# Fitting a minibinder to a Streptomyces SHSP domain protein

The surface this binder covers has two parts. One is a helical stretch of the target, rich in leucine and alanine. The other is a neighbouring patch of strands and loops, which offers both nonpolar side chains and backbone groups free to form hydrogen bonds. The target is an SHSP (small heat shock protein) domain-containing protein from Streptomyces, and the binder is a 67-residue design with two helices joined by a loop.

Target sequence: MLARTGASGDLDRLTRQLARAAAPAGTVIPADAWRDDEAIYVEFDLPGMDRSSIELTVERDTLTLSAERPSSIPAQARALLAERPTGRFTRHLTMSDALDTEAAEAAYDNGVLTLRIPLAAHAKPRKIAISGGGPKQLTS

Starting binder: SDDLKEELEDFLEQMKMIFSYMKEIKKNLKKNNLDPKQIMEVMKLIKEIKKVMYKKRDELEEELKNQ

All structures and outcomes here are computed predictions, unverified by experiment. Each variant is made from and compared with the parent, the best design so far. Changes always refer to the binder, and target residues are identified as such.

## Lys16Gly/Asn28Met/Lys56Tyr

Q: What comes of changing two positions in the first helix and one in the second?

A: Predicted affinity is about the same. Gly16 gives up lysine's contact with target Thr94, while Met28 touches target Ala25 as asparagine did. Tyr56 keeps target Ala7 and trades a hydrogen bond to Ser8 for one to the Arg4 backbone. The binder also repositions, taking its Tyr21 away from target Val28 and Arg91, so gains and losses may cancel.

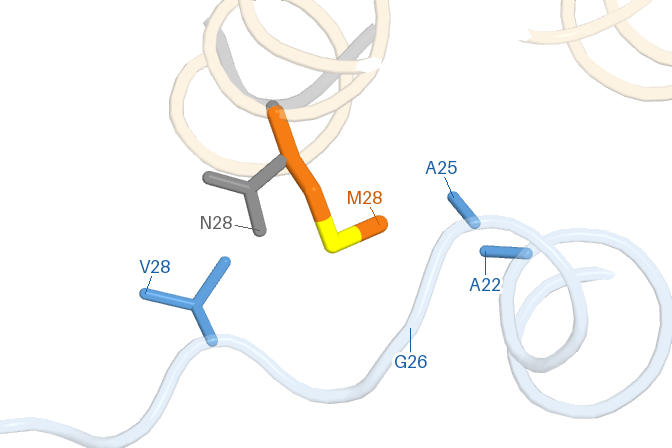
Asn28Met near target Ala25 and Gly26, with the old binder laid onto the new pose, the old side chain gray, the new one orange and target residues blue. Here and below, any dashes link polar atoms that lie close in one sampled model; some don't hold up in repeat predictions, and the text doesn't count them.

## Lys16Gly

Q: What does Lys16Gly do on its own?

A: Predicted affinity holds level. Removing the side chain ends its contact with target Thr94, which suggests that this contact contributes little.

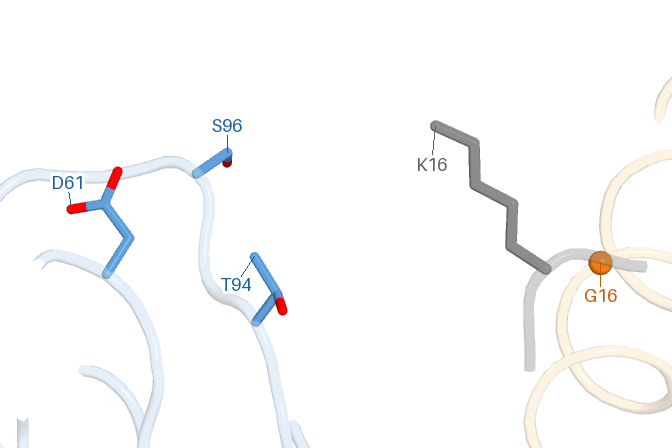
Lys16Gly with target Asp61, Thr94 and Ser96.

## Ser20Glu

Q: How does a longer, charged residue fare midway along the first helix?

A: The variant scores alongside the parent. Serine lies against target Leu93 and hydrogen-bonds to the Thr94 backbone, whereas glutamate finds no lasting partner and the binder settles differently. The contacts do not explain why these losses cost so little.

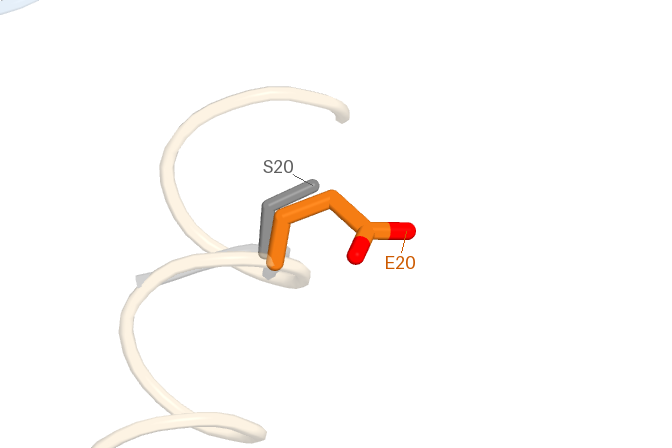
Ser20Glu, with the old binder laid onto the new pose and no target residue close enough to draw.

## Glu13Lys/Lys16Asp/Tyr21Phe

Q: What follows from two charge reversals and a lost hydroxyl in the first helix?

A: No clear change in affinity is predicted. Neither Lys13 nor Asp16 holds on to the target. In a shifted binding position, Phe21 keeps target Leu18 and Ala19 but loses Val28 and Arg91. The ring's remaining nonpolar contacts may be enough.

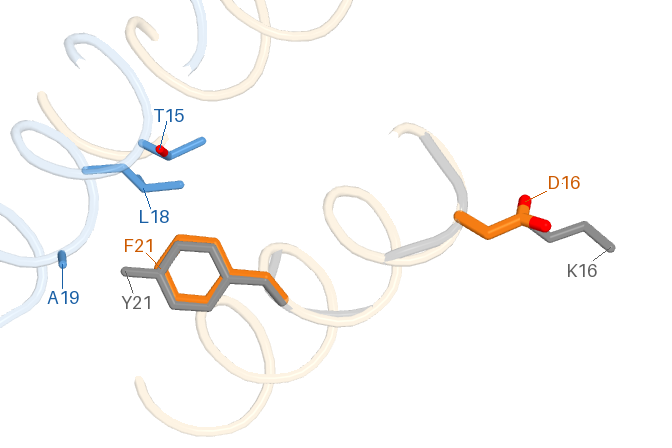
Tyr21Phe and Lys16Asp near target Thr15, Leu18 and Ala19, with the old binder laid onto the new pose.

## Ile49Met/Val52Ile

Q: What happens when two nonpolar residues in the second helix are exchanged for others?

A: Predicted affinity stays where it was. Met49 meets target Leu14, Thr15 and Leu18 just as isoleucine did, and Ile52 takes over valine's contact with target Leu11. This greasy surface appears to accept more than one side-chain shape.

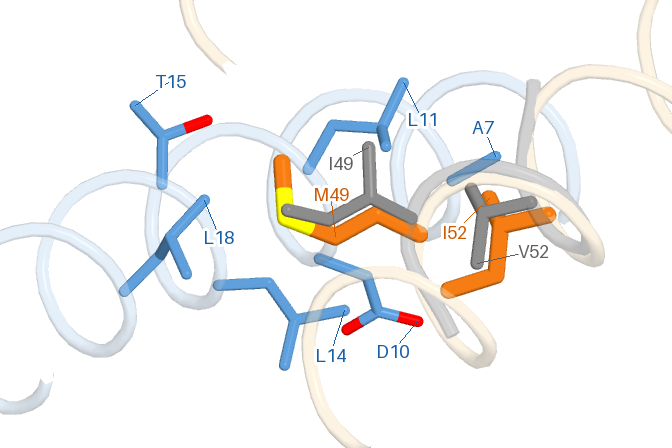
Ile49Met/Val52Ile beside target Leu11, Leu14, Thr15 and Leu18.

## Glu13Trp/Ser20Gln

Q: How does the first helix take to two larger side chains?

A: The pair is expected to leave affinity unchanged. Where glutamate only skimmed the surface, Trp13 rests on target Ile40 and hydrogen-bonds to the Thr94 backbone. Gln20 loses serine's bond to that same residue and leans on target His92. One change may offset the other.

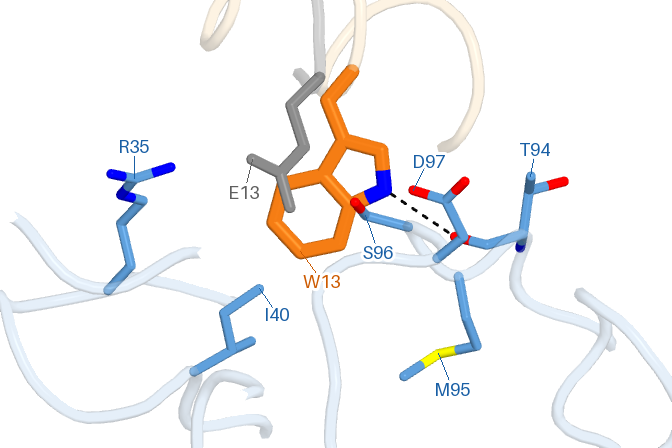
Glu13Trp near target Ile40, Thr94, Met95 and Ser96.

## Asp10Ser

Q: What is the effect of removing a negative charge early in the first helix?

A: Predicted affinity is much the same. Asp10 only brushes target Arg35 in this parent, so serine probably forfeits little by making no contact. The starting design is still the parent.

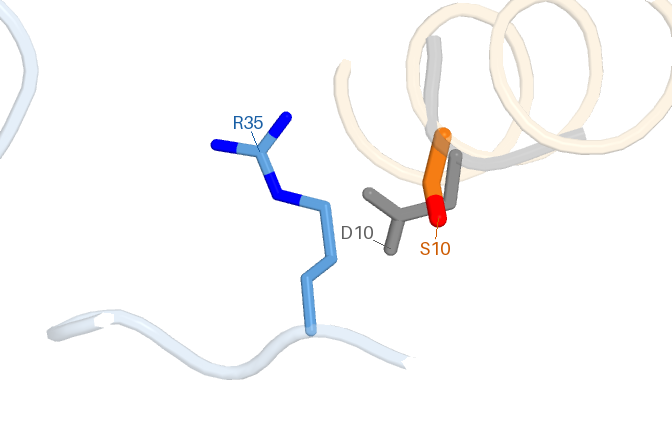
Asp10Ser and target Arg35.

## Glu13Met

Q: What does methionine do in place of Glu13?

A: Predicted affinity rises, and this variant becomes the parent. Glutamate's glancing contacts give way to packing against target Ile40 and Ser96. Nearby, the binder gains hydrogen bonds from Lys16 to the target Met95 backbone and between the backbones of its Met17 and target Thr94, though its Tyr21 loses target Arg91.

A flexible, nonpolar side chain plausibly suits the Ile40 patch better than a carboxylate does. Tryptophan reached Ile40 too without a net gain, but it came with Ser20Gln.

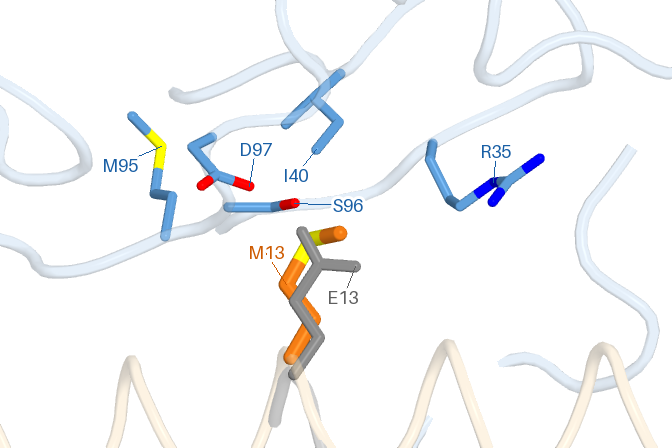
Glu13Met among target Arg35, Ile40, Met95 and Ser96.

## Ile25Val/Lys56Arg

Q: How do two conservative changes, one in each helix, turn out?

A: Predicted affinity neither rises nor falls. The shorter Val25 keeps target Ala22 but no longer reaches Leu18. Arg56 settles against target Ala7, while bringing its positive charge close to Arg4. Binder Tyr21 regains target Arg91, which may compensate.

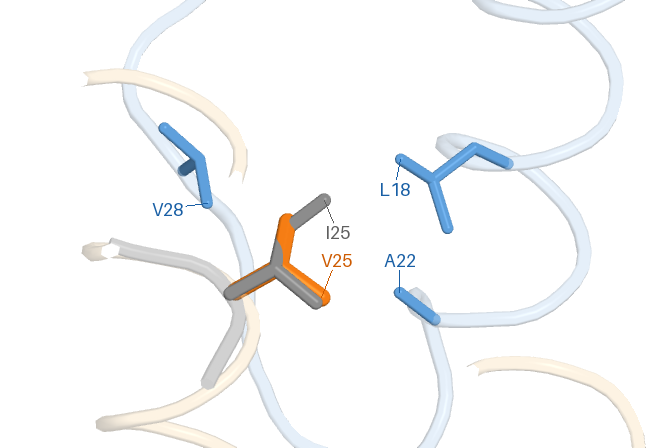
Ile25Val with target Leu18, Ala22 and Val28.

## Glu48Phe

Q: What does an aromatic ring do at position 48 of the second helix?

A: This variant scores level with the parent. Phenylalanine lies against target Leu14, but so does the glutamate it replaces. With no new partner for the ring and some contacts lost elsewhere, the extra nonpolar surface seems to add little.

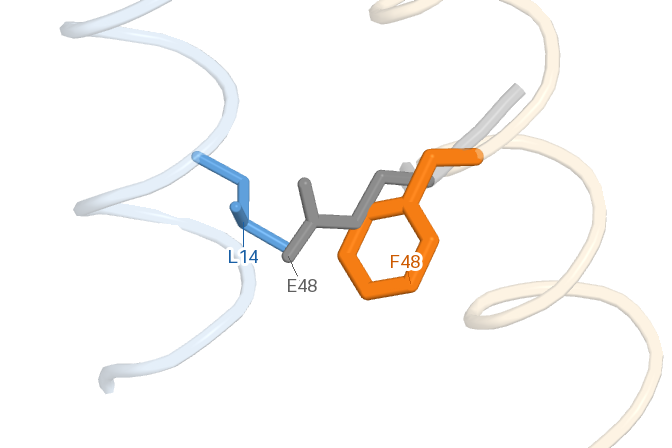
Glu48Phe next to target Leu14.

## Glu24Asn/Leu45Glu

Q: What if the first helix loses an acid and the second gains one?

A: Predicted affinity falls. Asn24 keeps target Val28 and the hydrogen bond to the His92 backbone, but loses Arg91. Glu45 hydrogen-bonds to target Gln17 and still touches Leu18, yet it puts a charge where leucine offered a nonpolar match. Losing the acid near the arginine or adding one against the leucine could each be responsible.

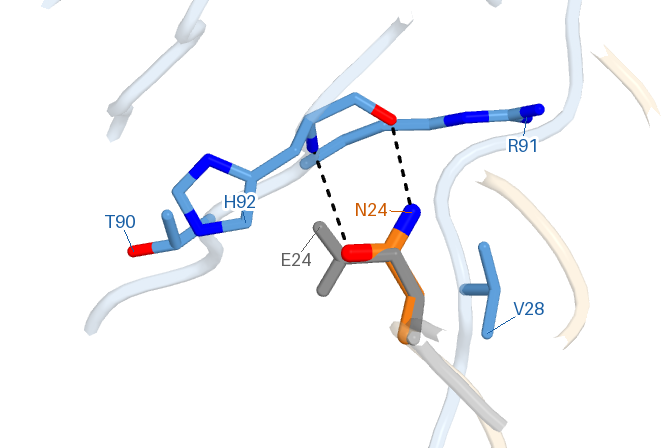
Glu24Asn with target Val28, Thr90, Arg91 and His92.

## Asp3Glu

Q: What comes of lengthening an acid near the binder's N-terminus?

A: Predicted affinity is essentially unchanged, which fits a position where neither residue engages the target. The bond from binder Lys16 to the target Met95 backbone disappears at no evident cost.

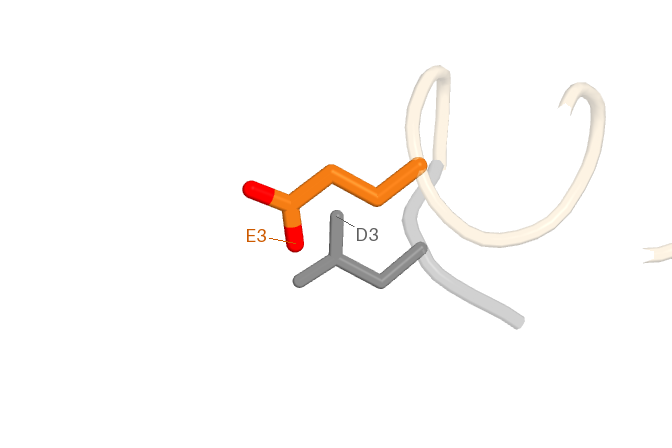
Asp3Glu, with no target residue near enough to be drawn.

## Glu6Lys/Asn28Phe

Q: How does the design respond to changes at opposite ends of the first helix?

A: These changes are expected to reduce affinity. Lys6 loses glutamate's salt bridge to target Arg35, although it also ends a like-charge encounter with Asp37. Phe28 moves onto target Thr27, abandoning asparagine's contact with Ala25 and its hydrogen bond to the Gly26 backbone. The ring may fit this turn poorly, but the two effects cannot be separated.

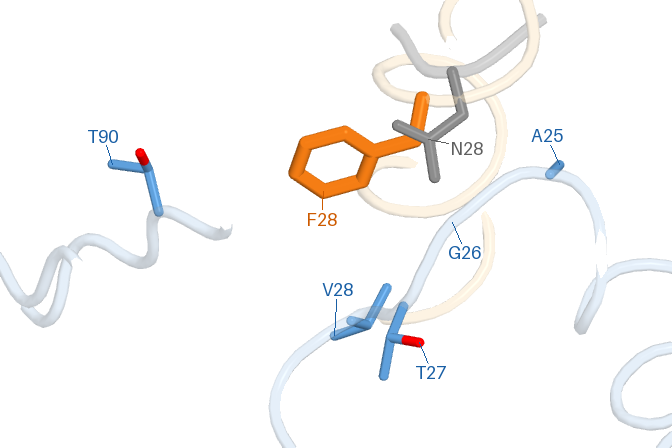
Asn28Phe near target Ala25, Gly26 and Thr27.

## Val52Leu

Q: What does leucine do at position 52 of the second helix?

A: Predicted affinity stays level. Leucine keeps target Leu11 and reaches Asp10 as well, while binder Glu48 loses target Leu14. As with isoleucine earlier, an aliphatic side chain seems to be sufficient here.

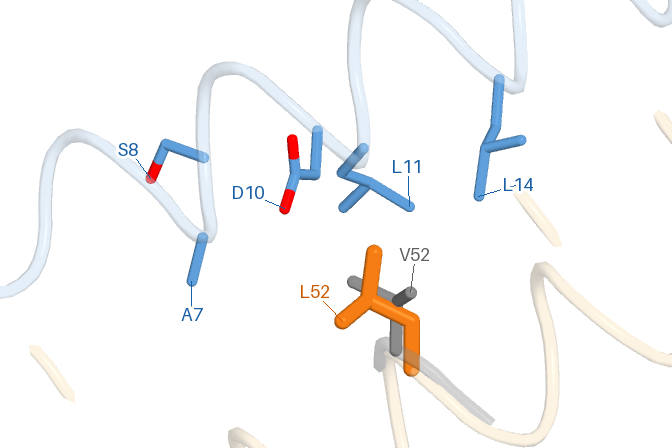
Val52Leu beside target Asp10, Leu11 and Leu14.

## Glu24Asp

Q: What happens when the acid at position 24 is shortened by one carbon?

A: Predicted affinity is higher, making this the new parent. Aspartate keeps the contact with target Arg91 and the bond to the His92 backbone, and it now also packs against and hydrogen-bonds to the His92 side chain. Binder Ser20 gains a bond to the His92 backbone too.

The shorter acid probably fits this strand more closely. Asparagine is similar in length but lacked the side-chain bond to target His92, and its variant also carried Leu45Glu.

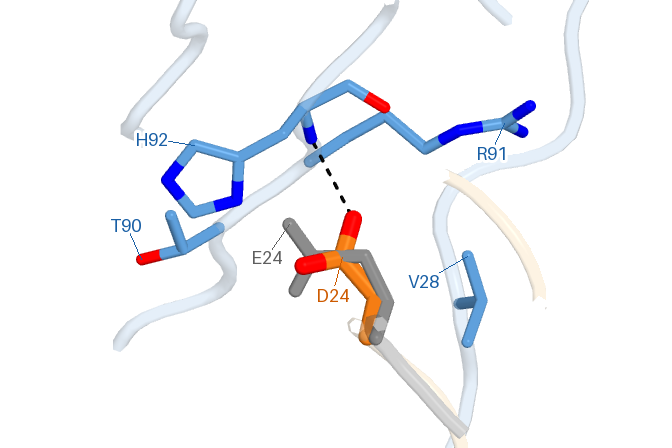
Glu24Asp alongside target Val28, Arg91 and His92.

## Lys16Gly/Ile18Leu/Val42Ser

Q: What results from trimming two side chains and reshaping a third?

A: The variant scores above the parent in predicted affinity, and all three changes are carried forward. Each new residue makes only light contact: Gly16 with target Thr94, Leu18 with target Leu11 and Thr15, and Ser42 near target Ala21 and Ala22, where valine sat firmly.

The gains lie elsewhere, as binder Phe11 meets target Leu11, binder Ser20 meets target His92, and binder Ile25 meets target Val28. The helices may be seating better, but no single change can take the credit. Lys16Gly alone was neutral in the starting design.

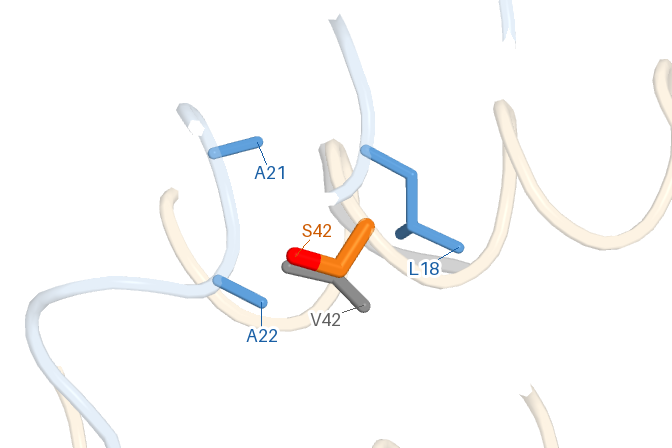
Val42Ser facing target Leu18, Ala21 and Ala22.

## Lys56Tyr

Q: How does tyrosine at position 56 fare by itself in this parent?

A: No real shift in affinity is predicted. Lysine just grazes target Ala7, whereas tyrosine lies against both Ala7 and Arg4. Together with the earlier variants at this position, that suggests contact with the target's N-terminal end counts for little.

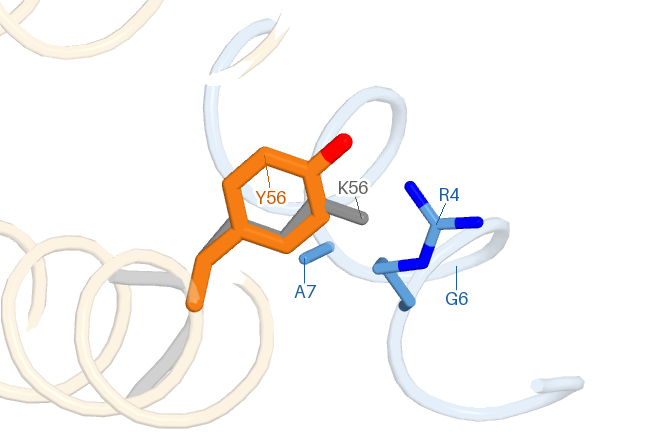
Lys56Tyr with target Arg4, Gly6 and Ala7.

## Glu6Gln/Gln38Ile

Q: What follows from neutralizing position 6 and making position 38, early in the second helix, nonpolar?

A: The pair is expected to enhance affinity, and it joins the parent. In this parent's model, Glu6 sits near target Asp37 without the Arg35 salt bridge seen earlier. Glutamine removes that like-charge pairing and lightly touches Arg35.

Ile38 rests on target Pro24, which glutamine hardly reached, although the binder's loop loses some contact with target Pro24 and Ala25. Relieved repulsion and a nonpolar partner for the proline ring are both plausible reasons, and neither is tested alone.

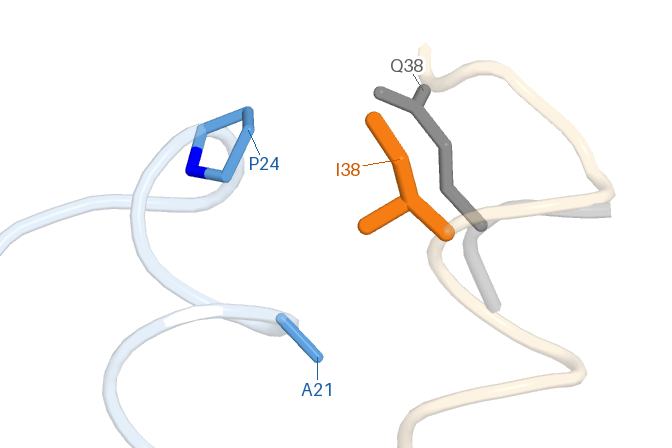
Gln38Ile near target Ala21 and Pro24.

## Lys27Tyr/Lys31Leu/Ile46Phe

Q: What happens when two lysines in and near the loop are replaced and position 46 becomes aromatic?

A: Predicted affinity falls sharply. Tyr27 drops lysine's faint contact with target His92, and Leu31 loses both the packing against target Ala25 and the hydrogen bond to its backbone. Phe46 still meets target Leu18, but its neighbour Leu45 no longer does, and binder Leu34 comes off target Ala25.

A loosened loop and crowding by the new ring could both contribute, apparently outweighing a few contacts gained elsewhere.

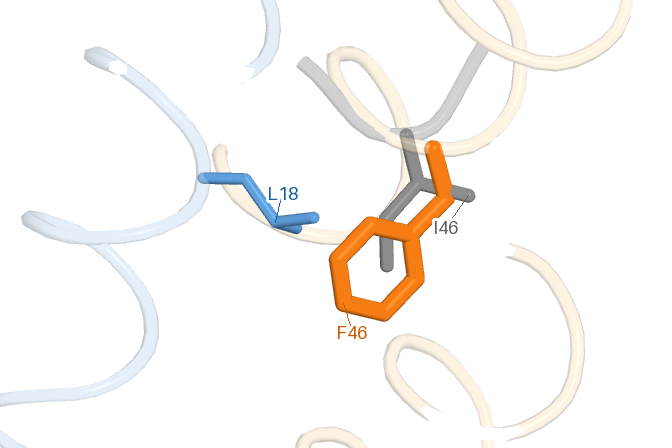
Ile46Phe against target Leu18.

## The final design

The best design is the Glu6Gln/Gln38Ile variant, which in full carries Glu6Gln/Glu13Met/Lys16Gly/Ile18Leu/Glu24Asp/Gln38Ile/Val42Ser. Its predicted affinity is far higher than that of the starting design, and its interface is modelled with confidence.

Final binder: SDDLKQELEDFLMQMGMLFSYMKDIKKNLKKNNLDPKIIMESMKLIKEIKKVMYKKRDELEEELKNQ

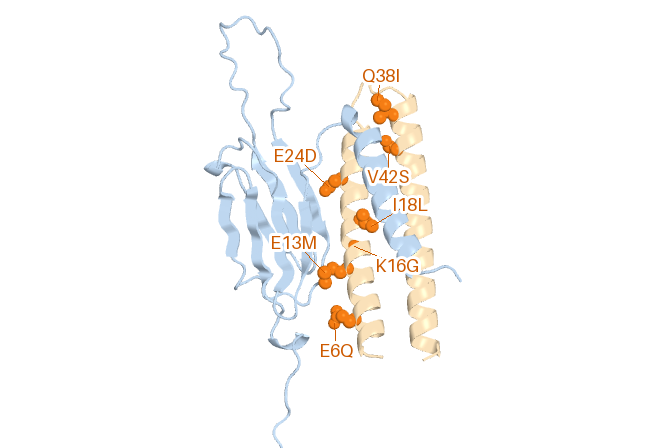
The whole final complex, with the target pale blue, the binder pale orange and the side chains that differ from the start shown as orange spheres.

## What this target wants from a binder

Along the target's helix, the predictions favor nonpolar cover. Binder Phe11, Val52 and Met53 surround target Leu11, while binder Tyr21, Ile25, Leu45, Ile46 and Ile49 gather around target Leu18. Exchanges among similar nonpolar residues are tolerated at positions 25, 49 and 52, and extra bulk at 48 or 56 brings no predicted gain.

On the strand side, the predictions favor methionine at binder position 13, against target Ile40 and Met95, with binder Met17 covering target Ala33, Leu93 and Met95. Short polar residues suit the strand edge, where binder Ser20 and Asp24 hydrogen-bond to target His92 and, in serine's case, Thr94. Glu13Met and Glu24Asp are the changes that raise predicted affinity on their own, while position 20 tolerates substitution and position 16 needs no side chain.

At the rim, the favored design has a neutral residue at position 6, a nonpolar one at 38 against target Pro24, and Asn28 and Lys31 holding target Ala25. Its Asp10 forms a salt bridge with target Arg35.

The evidence on what to avoid comes entirely from combined changes. With that caveat, the predictions argue against a charge at position 45 or bulk at 46, both facing target Leu18. They also disfavor lysine at 6, losing the acid at 24, and replacements at 27, 28 and 31 that loosen the binder's hold on the target around Ala25.